Nanobody variants against 5-carboxymethyl-2-hydroxymuconate isomerase

A helix rich in alanine and studded with acidic residues poses an awkward problem for a binder: small side chains offer little to grip, while carboxylates are costly to take out of water. The site considered here, on 5-carboxymethyl-2-hydroxymuconate isomerase from Alphaproteobacteria, was such a surface, and the binder was a 117-residue nanobody. All structures and effects on binding came from computational prediction, and none was measured in the laboratory.

Target sequence: MPQADLYVTADQNIPGAEMLAAIEDVIAGFDSGAGACKGRLHVIEVYHHSHVLLRLSMLPKDYRDGDYAKELGKRLAEAIRPCGVSPCAMGVNITFDLVNYTSTPL

Starting nanobody: QLQLVESGGGLVQAGGSLRLSCTASGSTFHMGWFRQGPGKEREFVASILVKSGSTIYVDSVKGRFTISRDNAKNTLYLQMNSLKSEDTAVYYCAALARDSPRLKKHWGKGTRVTVSS

Co-folded model of the target and the binder:
Amino acid sequence: MPQADLYVTADQNIPGAEMLAAIEDVIAGFDSGAGACKGRLHVIEVYHHSHVLLRLSMLPKDYRDGDYAKELGKRLAEAIRPCGVSPCAMGVNITFDLVNYTSTPL
Amino acid sequence: QLQLVESGGGLVQAGGSLRLSCTASGSTFHMGWFRQGPGKEREFVASILVKSGSTIYVDSVKGRFTISRDNAKNTLYLQMNSLKSEDTAVYYCAALARDSPRLKKHWGKGTRVTVSS
């Protein structure tokens, strides 16, 4: 279950909902084994330099290596950039760190 | 409530083409196609961001399928070329509309595509 944290500086006034939808679709189109992505938007009021940062946490799997992360990160950046962010720094950081993750239905 | 009406499904030979359509009854900011093959879970096929026009595809359909939207008609299209038997599924139109404070995905009833050898 990918966990997506999208950080957007307050000066950008961009459609976070559209960006979150794009993130889920990119992951689903790239990796059918990923399942539902839980995304959330963070609007950052105090910052240096205007920016958008996506932090994506995923379960480690044998095929989720550095090349996987490079390609997914490229696709994520390509998909969310047209959502109205320019000129602004944009970063995508992917980690495979959900090794001790508990998911329980309510 | 947002309504989505699909059309264009049918029976086609492998290597053939079909064009699916989906008309939305209200405002959307994100539309897409999903499909469910026999005995399988529903899977993402393609989507389009309404404002930017950017498109996203599952790898298995890249180069064969093209998603597009006519904003004036509020209609989503999926041009499916070079169809394979693996593309046999019920195709669902999906759209996101804001249901404050959350995103709500709305689904059509689906249109069946059968690809014969």
């Amino acid at each position: 279950m990918p966990q997506a944290d999208l950080y957007v500086t307050a000066d950008q006034n961009i459609p976070g909902a559209e960006m979150l939808a794009a993130i889920e679709d990119v992951i689903a189109g790239f990796d059918s084994g990923a399942g539902a992505c839980k995304g959330r938007l963070h609007v950052i009021e105090v910052y240096h330099h205007s920016h958008v940062l996506l932090r994506l946490s995923m379960l480690p799997k044998d095929y989720r290596d550095g090349d996987y992360a490079k390609e997914l990160g490229k696709r994520l950046a390509e998909a969310i950039r047209p959502c109205g962010v320019s000129p602004c720094a944009m970063g995508v950081n992917i980690t495979f760190d959900l090794v001790n993750y508990t998911s329980t239905p309510l | 409530q947002l309504q989505l009406v699909e059309s264009g499904g049918g029976l086609v030979q492998a290597g053939g083409s079909l064009r699916l359509s989906c008309t939305a009854s209200g405002s959307t900011f994100h539309m897409g196609w999903f499909r469910q093959g026999p005995g399988k879970e529903r899977e993402f096929v393609a989507s389009i961001l309404v404002k930017s026009g950017s498109t996203i595809y599952v790898d298995s359909v890249k180069g064969r399928f093209t998603i597009s939207r006519d904003n004036a008609k509020n209609t989503l299209y999926l041009q499916m070329n070079s169809l394979k038997s693996e593309d046999t599924a019920v195709y669902y139109c999906a759209a996101l509309a804001r249901d404050s404070p959350r995103l709500k995905k709305h689904w059509g009833k689906g249109t069946r595509v059968t690809v014969s050898s």

Residues were numbered sequentially along each chain, without an antibody scheme. In the starting model, the binder's Phe29, Leu49 and Leu103 covered the target helix around Ala17, Glu18 and Ala22, while Phe44, Ile56 and Val58 continued the cover as far as target Gly29. Binder His30 and Ser47 hydrogen-bonded to target Asp25, and binder Asp59 paired with target Arg75. A script chose the mutations, and each trial was built on and compared with the best design so far, the incumbent.

Trial 1 put I56D in the binder, which greatly weakened predicted binding. Ile56 had rested against the target's Ala22, Asp25 and Val26, and the variant had no reliable pose. Aspartate probably removed useful nonpolar surface while bringing a negative charge close to Asp25.

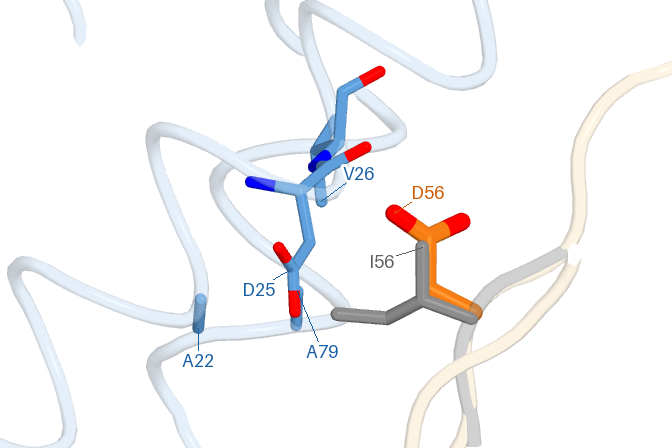
I56D overlaid on the earlier pose, with the old side chain gray, the new one orange, and target Ala22, Asp25, Val26 and Ala79 blue. Throughout, dashed lines are the polar contacts of just the one model drawn; the text goes by what most predictions agree on, which may be fewer bonds.

When the binder took on L49W in trial 2, the predicted result was a large loss of binding. Leu49 had lain against target Glu18 and Ala22, but with tryptophan the nanobody could not be placed with confidence. The indole may have been too large to fit against the helix.

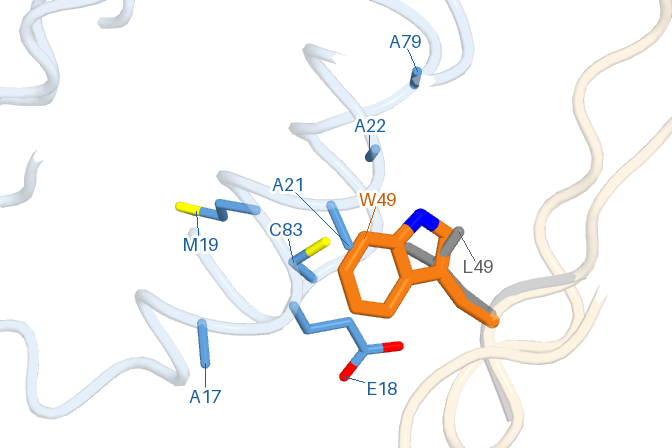
L49W overlaid on the earlier pose, near target Glu18, Met19 and Ala22.

In the modelled complex of trial 3, the I56H variant bound far less favorably than the incumbent. Isoleucine's packing on target Ala22, Asp25 and Val26 gave way to an uncertain pose. Since histidine is mostly neutral, polarity or shape seemed to matter here as well as charge.

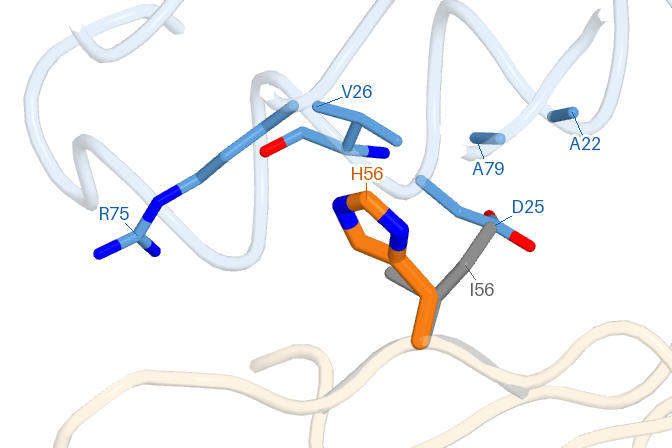
I56H overlaid on the earlier pose, near target Ala22, Asp25 and Val26.

L103W, in trial 4, seemed to diminish predicted affinity. Leu103 had covered target Ala17, and no dependable pose emerged for its replacement. A rigid indole perhaps fitted over that small methyl group less readily than leucine did.

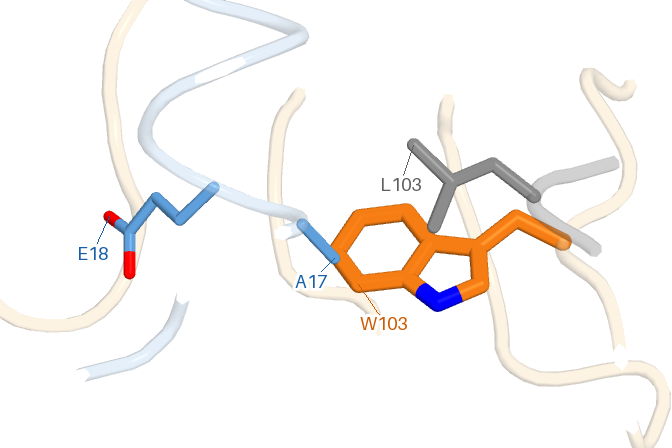
L103W overlaid on the earlier pose, near target Ala17 and Glu18.

With K105R in place in trial 5, the binder was predicted to bind better. Lys105 had made no lasting contact, whereas Arg105 formed a salt bridge with target Asp25, and the pose shifted. The longer reach and broad guanidinium group plausibly made the carboxylate easier to engage. This variant became the incumbent.

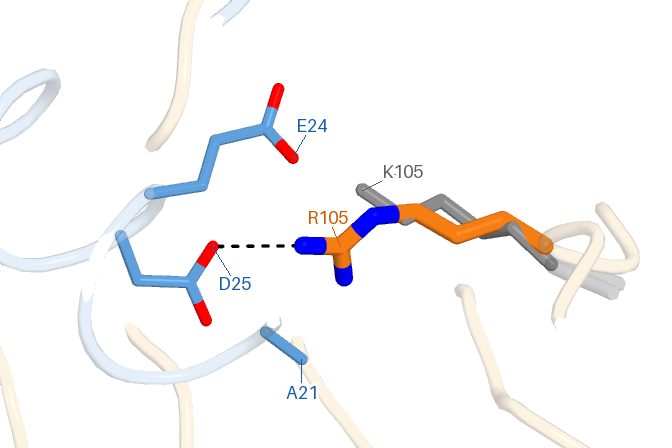
K105R beside target Ala21, Glu24 and Asp25.

Trial 6 introduced S47Y, which sharply weakened computed binding. Ser47 had hydrogen-bonded to target Asp25, and the variant found no convincing pose. Tyrosine also carries a hydroxyl, but at the far end of a ring that probably had no room here.

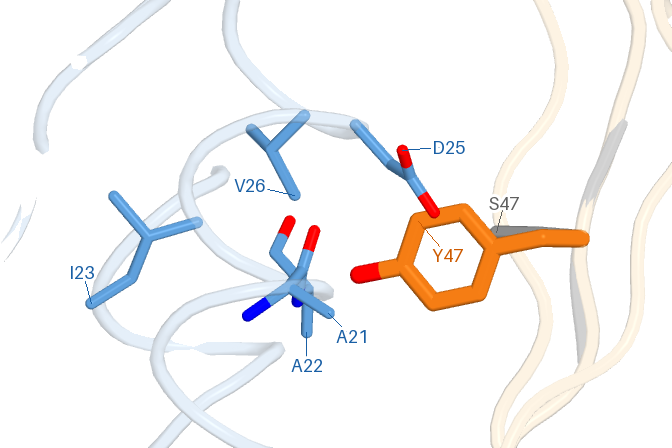
S47Y overlaid on the earlier pose, near target Ala22, Asp25 and Val26.

Giving the binder R105Y in trial 7 led to a large predicted loss of binding. The salt bridge to target Asp25 disappeared, and the nanobody adopted a different pose in which Tyr105 only grazed target Arg81, Pro82 and Cys83. This suggested that arginine had helped hold the binder in register on the acidic helix.

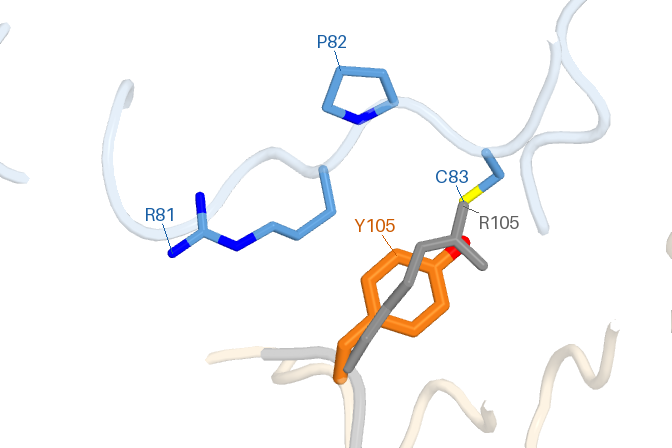
R105Y near target Arg81, Pro82 and Cys83, with the old binder overlaid on the new pose.

As modelled in trial 8, the H30N variant bound about as favorably as the incumbent. His30 had touched target Ala21 and hydrogen-bonded to Asp25. Asn30 bonded instead to the backbone of target Glu18 and packed against Glu18 and Ala21, while binder Leu96 gained contact with Ala21. These gains may have offset the lost bond, and His30 was retained.

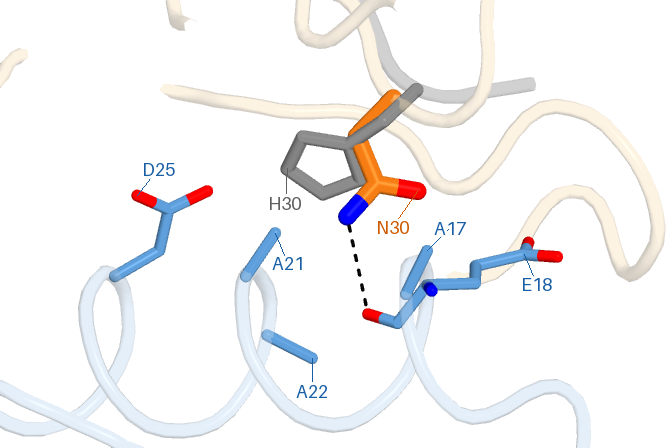
H30N beside target Glu18, Ala21 and Asp25.

H30L, in trial 9, appeared to leave predicted affinity intact. Leucine kept the contact with target Ala21 and gave up the hydrogen bond to Asp25, and binder Leu96 again settled against Ala21. Histidine's bond therefore looked replaceable by packing, but the incumbent stood.

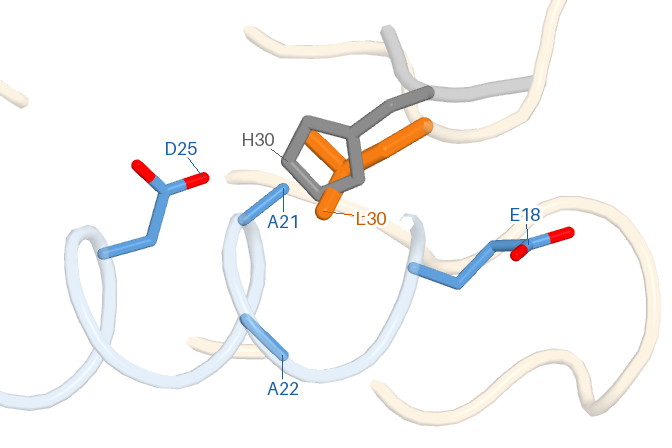
H30L beside target Glu18, Ala21, Ala22 and Asp25.

Carrying K51S in trial 10, the binder was expected to bind better. Lys51 had only brushed target Pro15 and Glu18, while Ser51 hydrogen-bonded to Glu18, with a backbone bond as well. A short, well-placed hydroxyl apparently suited this glutamate better than a flexible positive charge. The mutation joined K105R in the incumbent.

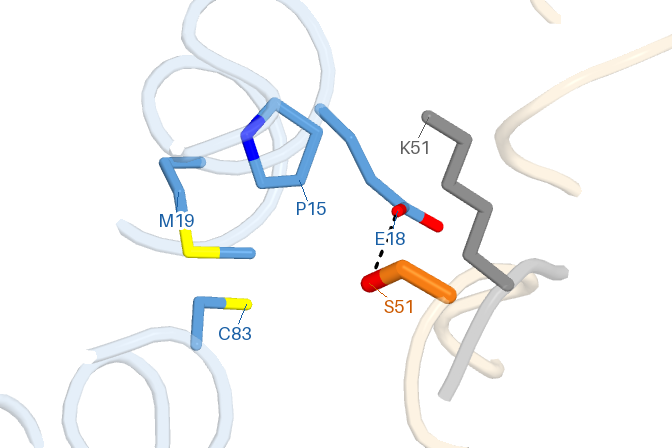
K51S beside target Pro15, Glu18 and Met19.

Trial 11 placed S47R in the binder and greatly weakened predicted binding. Serine's hydrogen bond to target Asp25 gave way to a complex with no trustworthy pose. Arginine's charge complements aspartate, so, as with tyrosine, excess size was the likelier cause.

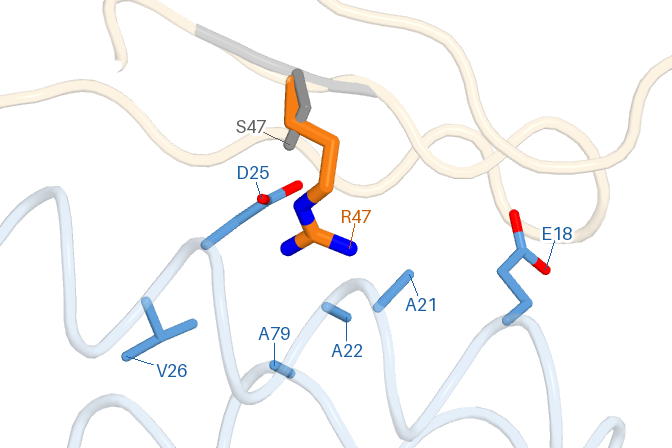
S47R overlaid on the earlier pose, near target Ala22, Asp25 and Val26.

When the binder took on L49V in trial 12, computed binding hardly changed. Valine still met target Glu18 but no longer reached Ala22, and binder Ser52 lost its contact with target Pro82. Neither contact appeared essential, and Leu49 stayed.

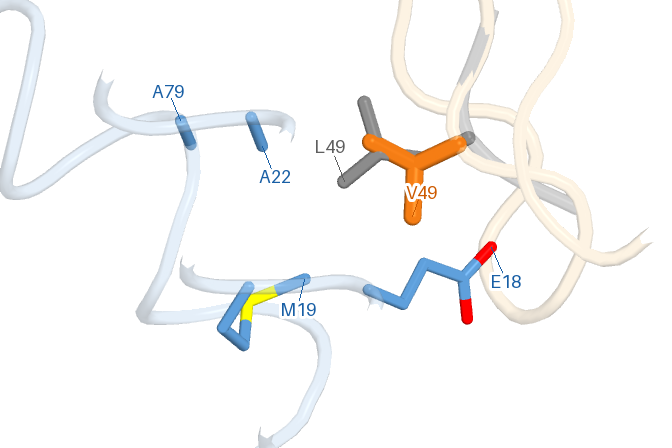
L49V beside target Glu18, Met19 and Ala22.

In the modelled complex of trial 13, the L49F variant bound about as well as the incumbent. The ring added target Ala21 to leucine's contacts with Glu18 and Ala22. However, Glu18 lost its packing with binder His30 and its backbone hydrogen bonds with binder Val50 and Ser51. The changes seemed to cancel, and the mutation was not kept.

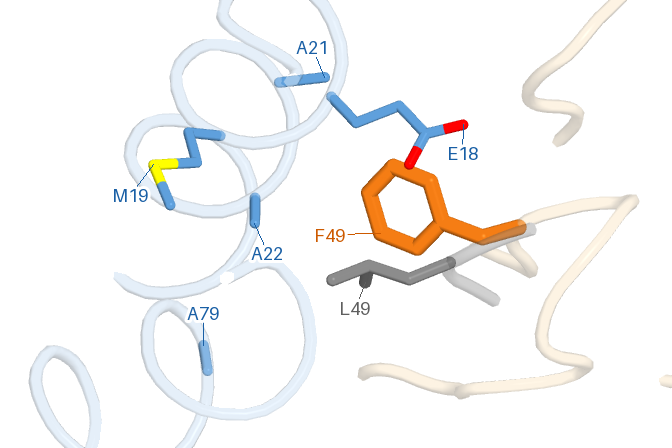
L49F beside target Glu18, Ala21 and Ala22.

H30L/S52R/I56D, in trial 14, seemed to diminish predicted affinity severely. In the incumbent, His30 had met target Glu18, Ala21, Ala22 and Asp25, Ser52 had touched Pro82, and Ile56 had covered Ala22, Asp25 and Val26. The variant could not be placed reliably. I56D was the main suspect, given its earlier result alone, although this trial did not separate the mutations.

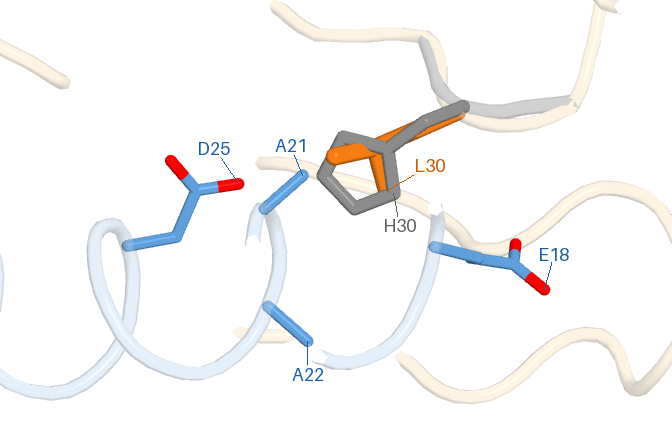
H30L overlaid on the earlier pose, near target Glu18, Ala21, Ala22 and Asp25.

With F29Y in place in trial 15, the binder was predicted to bind about the same. Either ring lay against target Ala17 and Glu18, though binder Ser52 lost touch with target Pro82 in the variant. The added hydroxyl brought no evident benefit, and Phe29 remained.

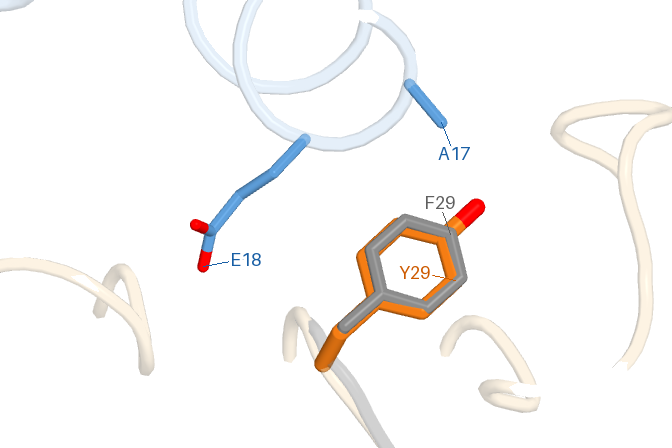
F29Y beside target Ala17 and Glu18.

Trial 16 introduced S52R/S54D/I56Y, which strengthened predicted binding. Arg52 packed against target Arg81, where serine had met Pro82. Ser54 had skimmed Pro82, and Asp54 had no steady partner. Tyr56 kept isoleucine's contacts with target Ala22, Asp25 and Val26, perhaps covering them more broadly. Meanwhile, binder His30 lost its packing on target Glu18, Val50 its backbone bond to Glu18, and Leu49 its contact with Ala22. The contacts did not clearly explain the gain, and no single mutation could be credited. All three passed into the incumbent.

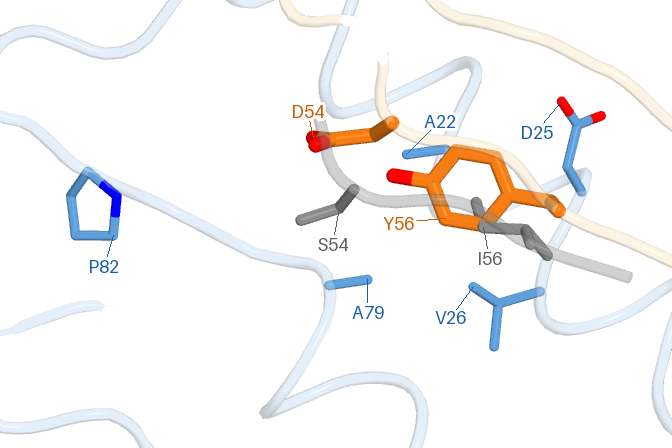
I56Y and S54D with target Ala22, Asp25, Val26, Ala79 and Pro82.

Giving the binder Y56W/L96V/L103V in trial 17 resulted in a predicted loss of binding. Trp56 kept tyrosine's contacts and also reached target Ala79. Val96 lost leucine's faint contact with target Ala21, and Val103 scarcely reached Ala17, which Leu103 had covered. Shortening the leucines may have cost more than the larger ring returned, though tryptophan itself could have contributed to the loss.

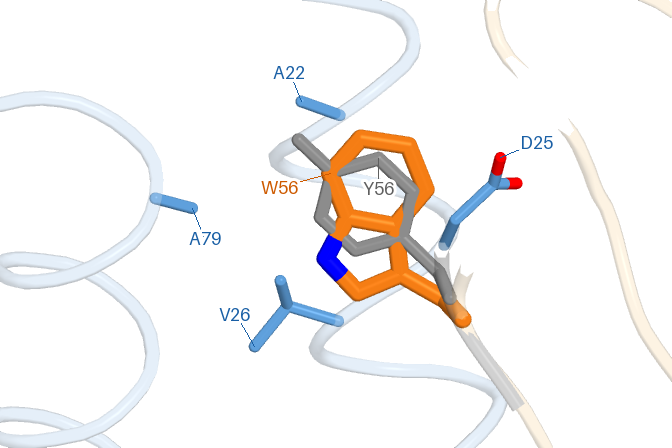
Y56W beside target Ala22, Asp25, Val26 and Ala79.

As modelled in trial 18, the S51K/R52K/Y56R variant bound far less favorably than the incumbent. Lys51 merely brushed target Glu18 where serine had hydrogen-bonded, and Lys52 lost arginine's contact with target Arg81. Arg56 retained target Asp25 and Val26 but not Ala22. Reversing K51S probably accounted for part of the loss, and extra positive charge did not make up for the missing contacts.

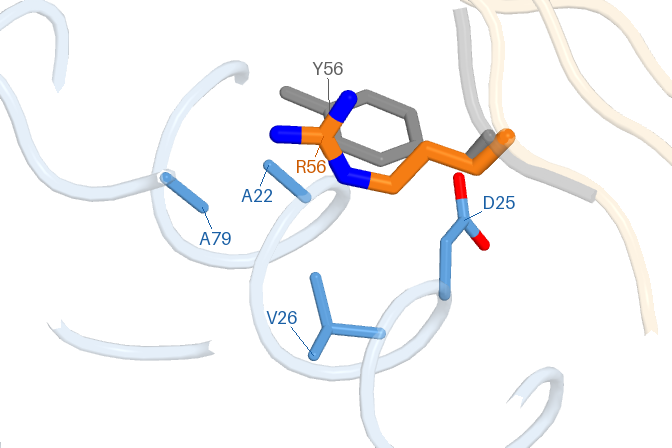
Y56R beside target Ala22, Asp25, Val26 and Ala79.

F29W/S47R/L103F, in trial 19, appeared to reduce computed affinity greatly. Phe29 had rested on target Ala17 and Glu18, Ser47 had bonded to Asp25, and Leu103 had covered Ala17, but the variant had no credible pose. S47R had been very unfavorable alone and may have sufficed, leaving the effects of the new rings unknown.

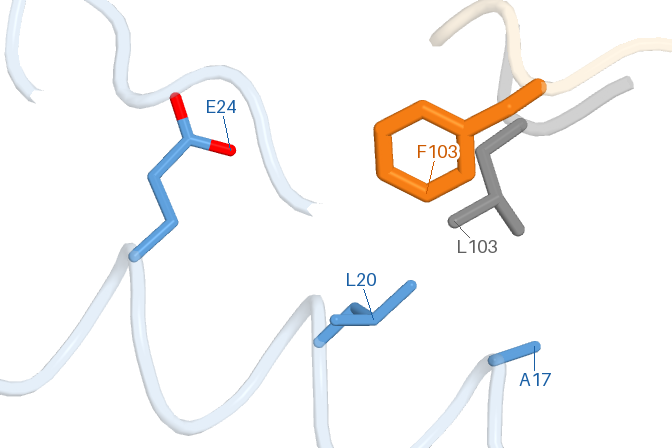
L103F overlaid on the earlier pose, near target Ala17, Leu20 and Glu24.

The best design overall was that of trial 16, carrying K51S/S52R/S54D/I56Y/K105R. It ranked far above the start in predicted binding, and its interface was modelled with confidence.

Final nanobody: QLQLVESGGGLVQAGGSLRLSCTASGSTFHMGWFRQGPGKEREFVASILVSRGDTYYVDSVKGRFTISRDNAKNTLYLQMNSLKSEDTAVYYCAALARDSPRLKRHWGKGTRVTVSS

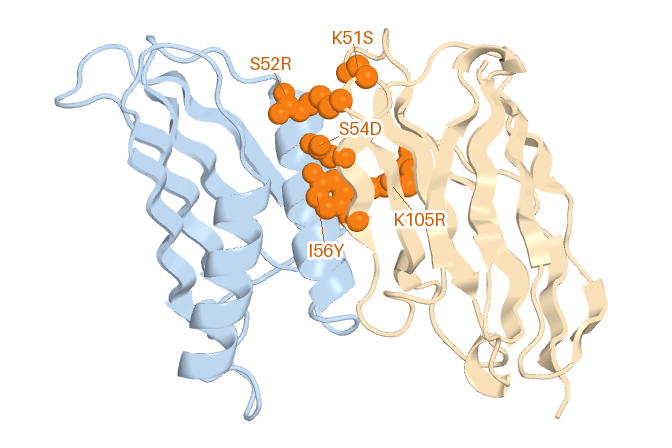
The whole final complex, with the target pale blue, the binder pale orange and the side chains that differ from the start as orange spheres.

The predictions favored a binder that laid nonpolar side chains along the target helix and met its carboxylates with well-placed donors. The donors included a small Ser47 at target Asp25, Ser51 at Glu18, and Arg105, whose salt bridge went first to Asp25 and in the final model to Glu24. For packing, the binder did well with phenylalanine or tyrosine at 29 and leucine at 103 over target Ala17, and with isoleucine at 56, or tyrosine alongside Arg52 and Asp54, over target Ala22, Asp25 and Val26. Binder position 30 accepted histidine, asparagine or leucine, and 49 accepted valine, leucine or phenylalanine. Binder Phe44, Val58 and Asp59 held the region around target Gly29 and Arg75 but were never varied, nor was binder Lys62, which sat near the like charge of Arg75.

On the binder, the predictions disfavored bulky residues at 47, tryptophan at 49 or 103, aspartate or histidine at 56, and tyrosine at 105. Lysine was also the poorer choice at 51 and 105, which suggested that positive charge helped on this acidic surface only where the side chain fitted and reached its partner.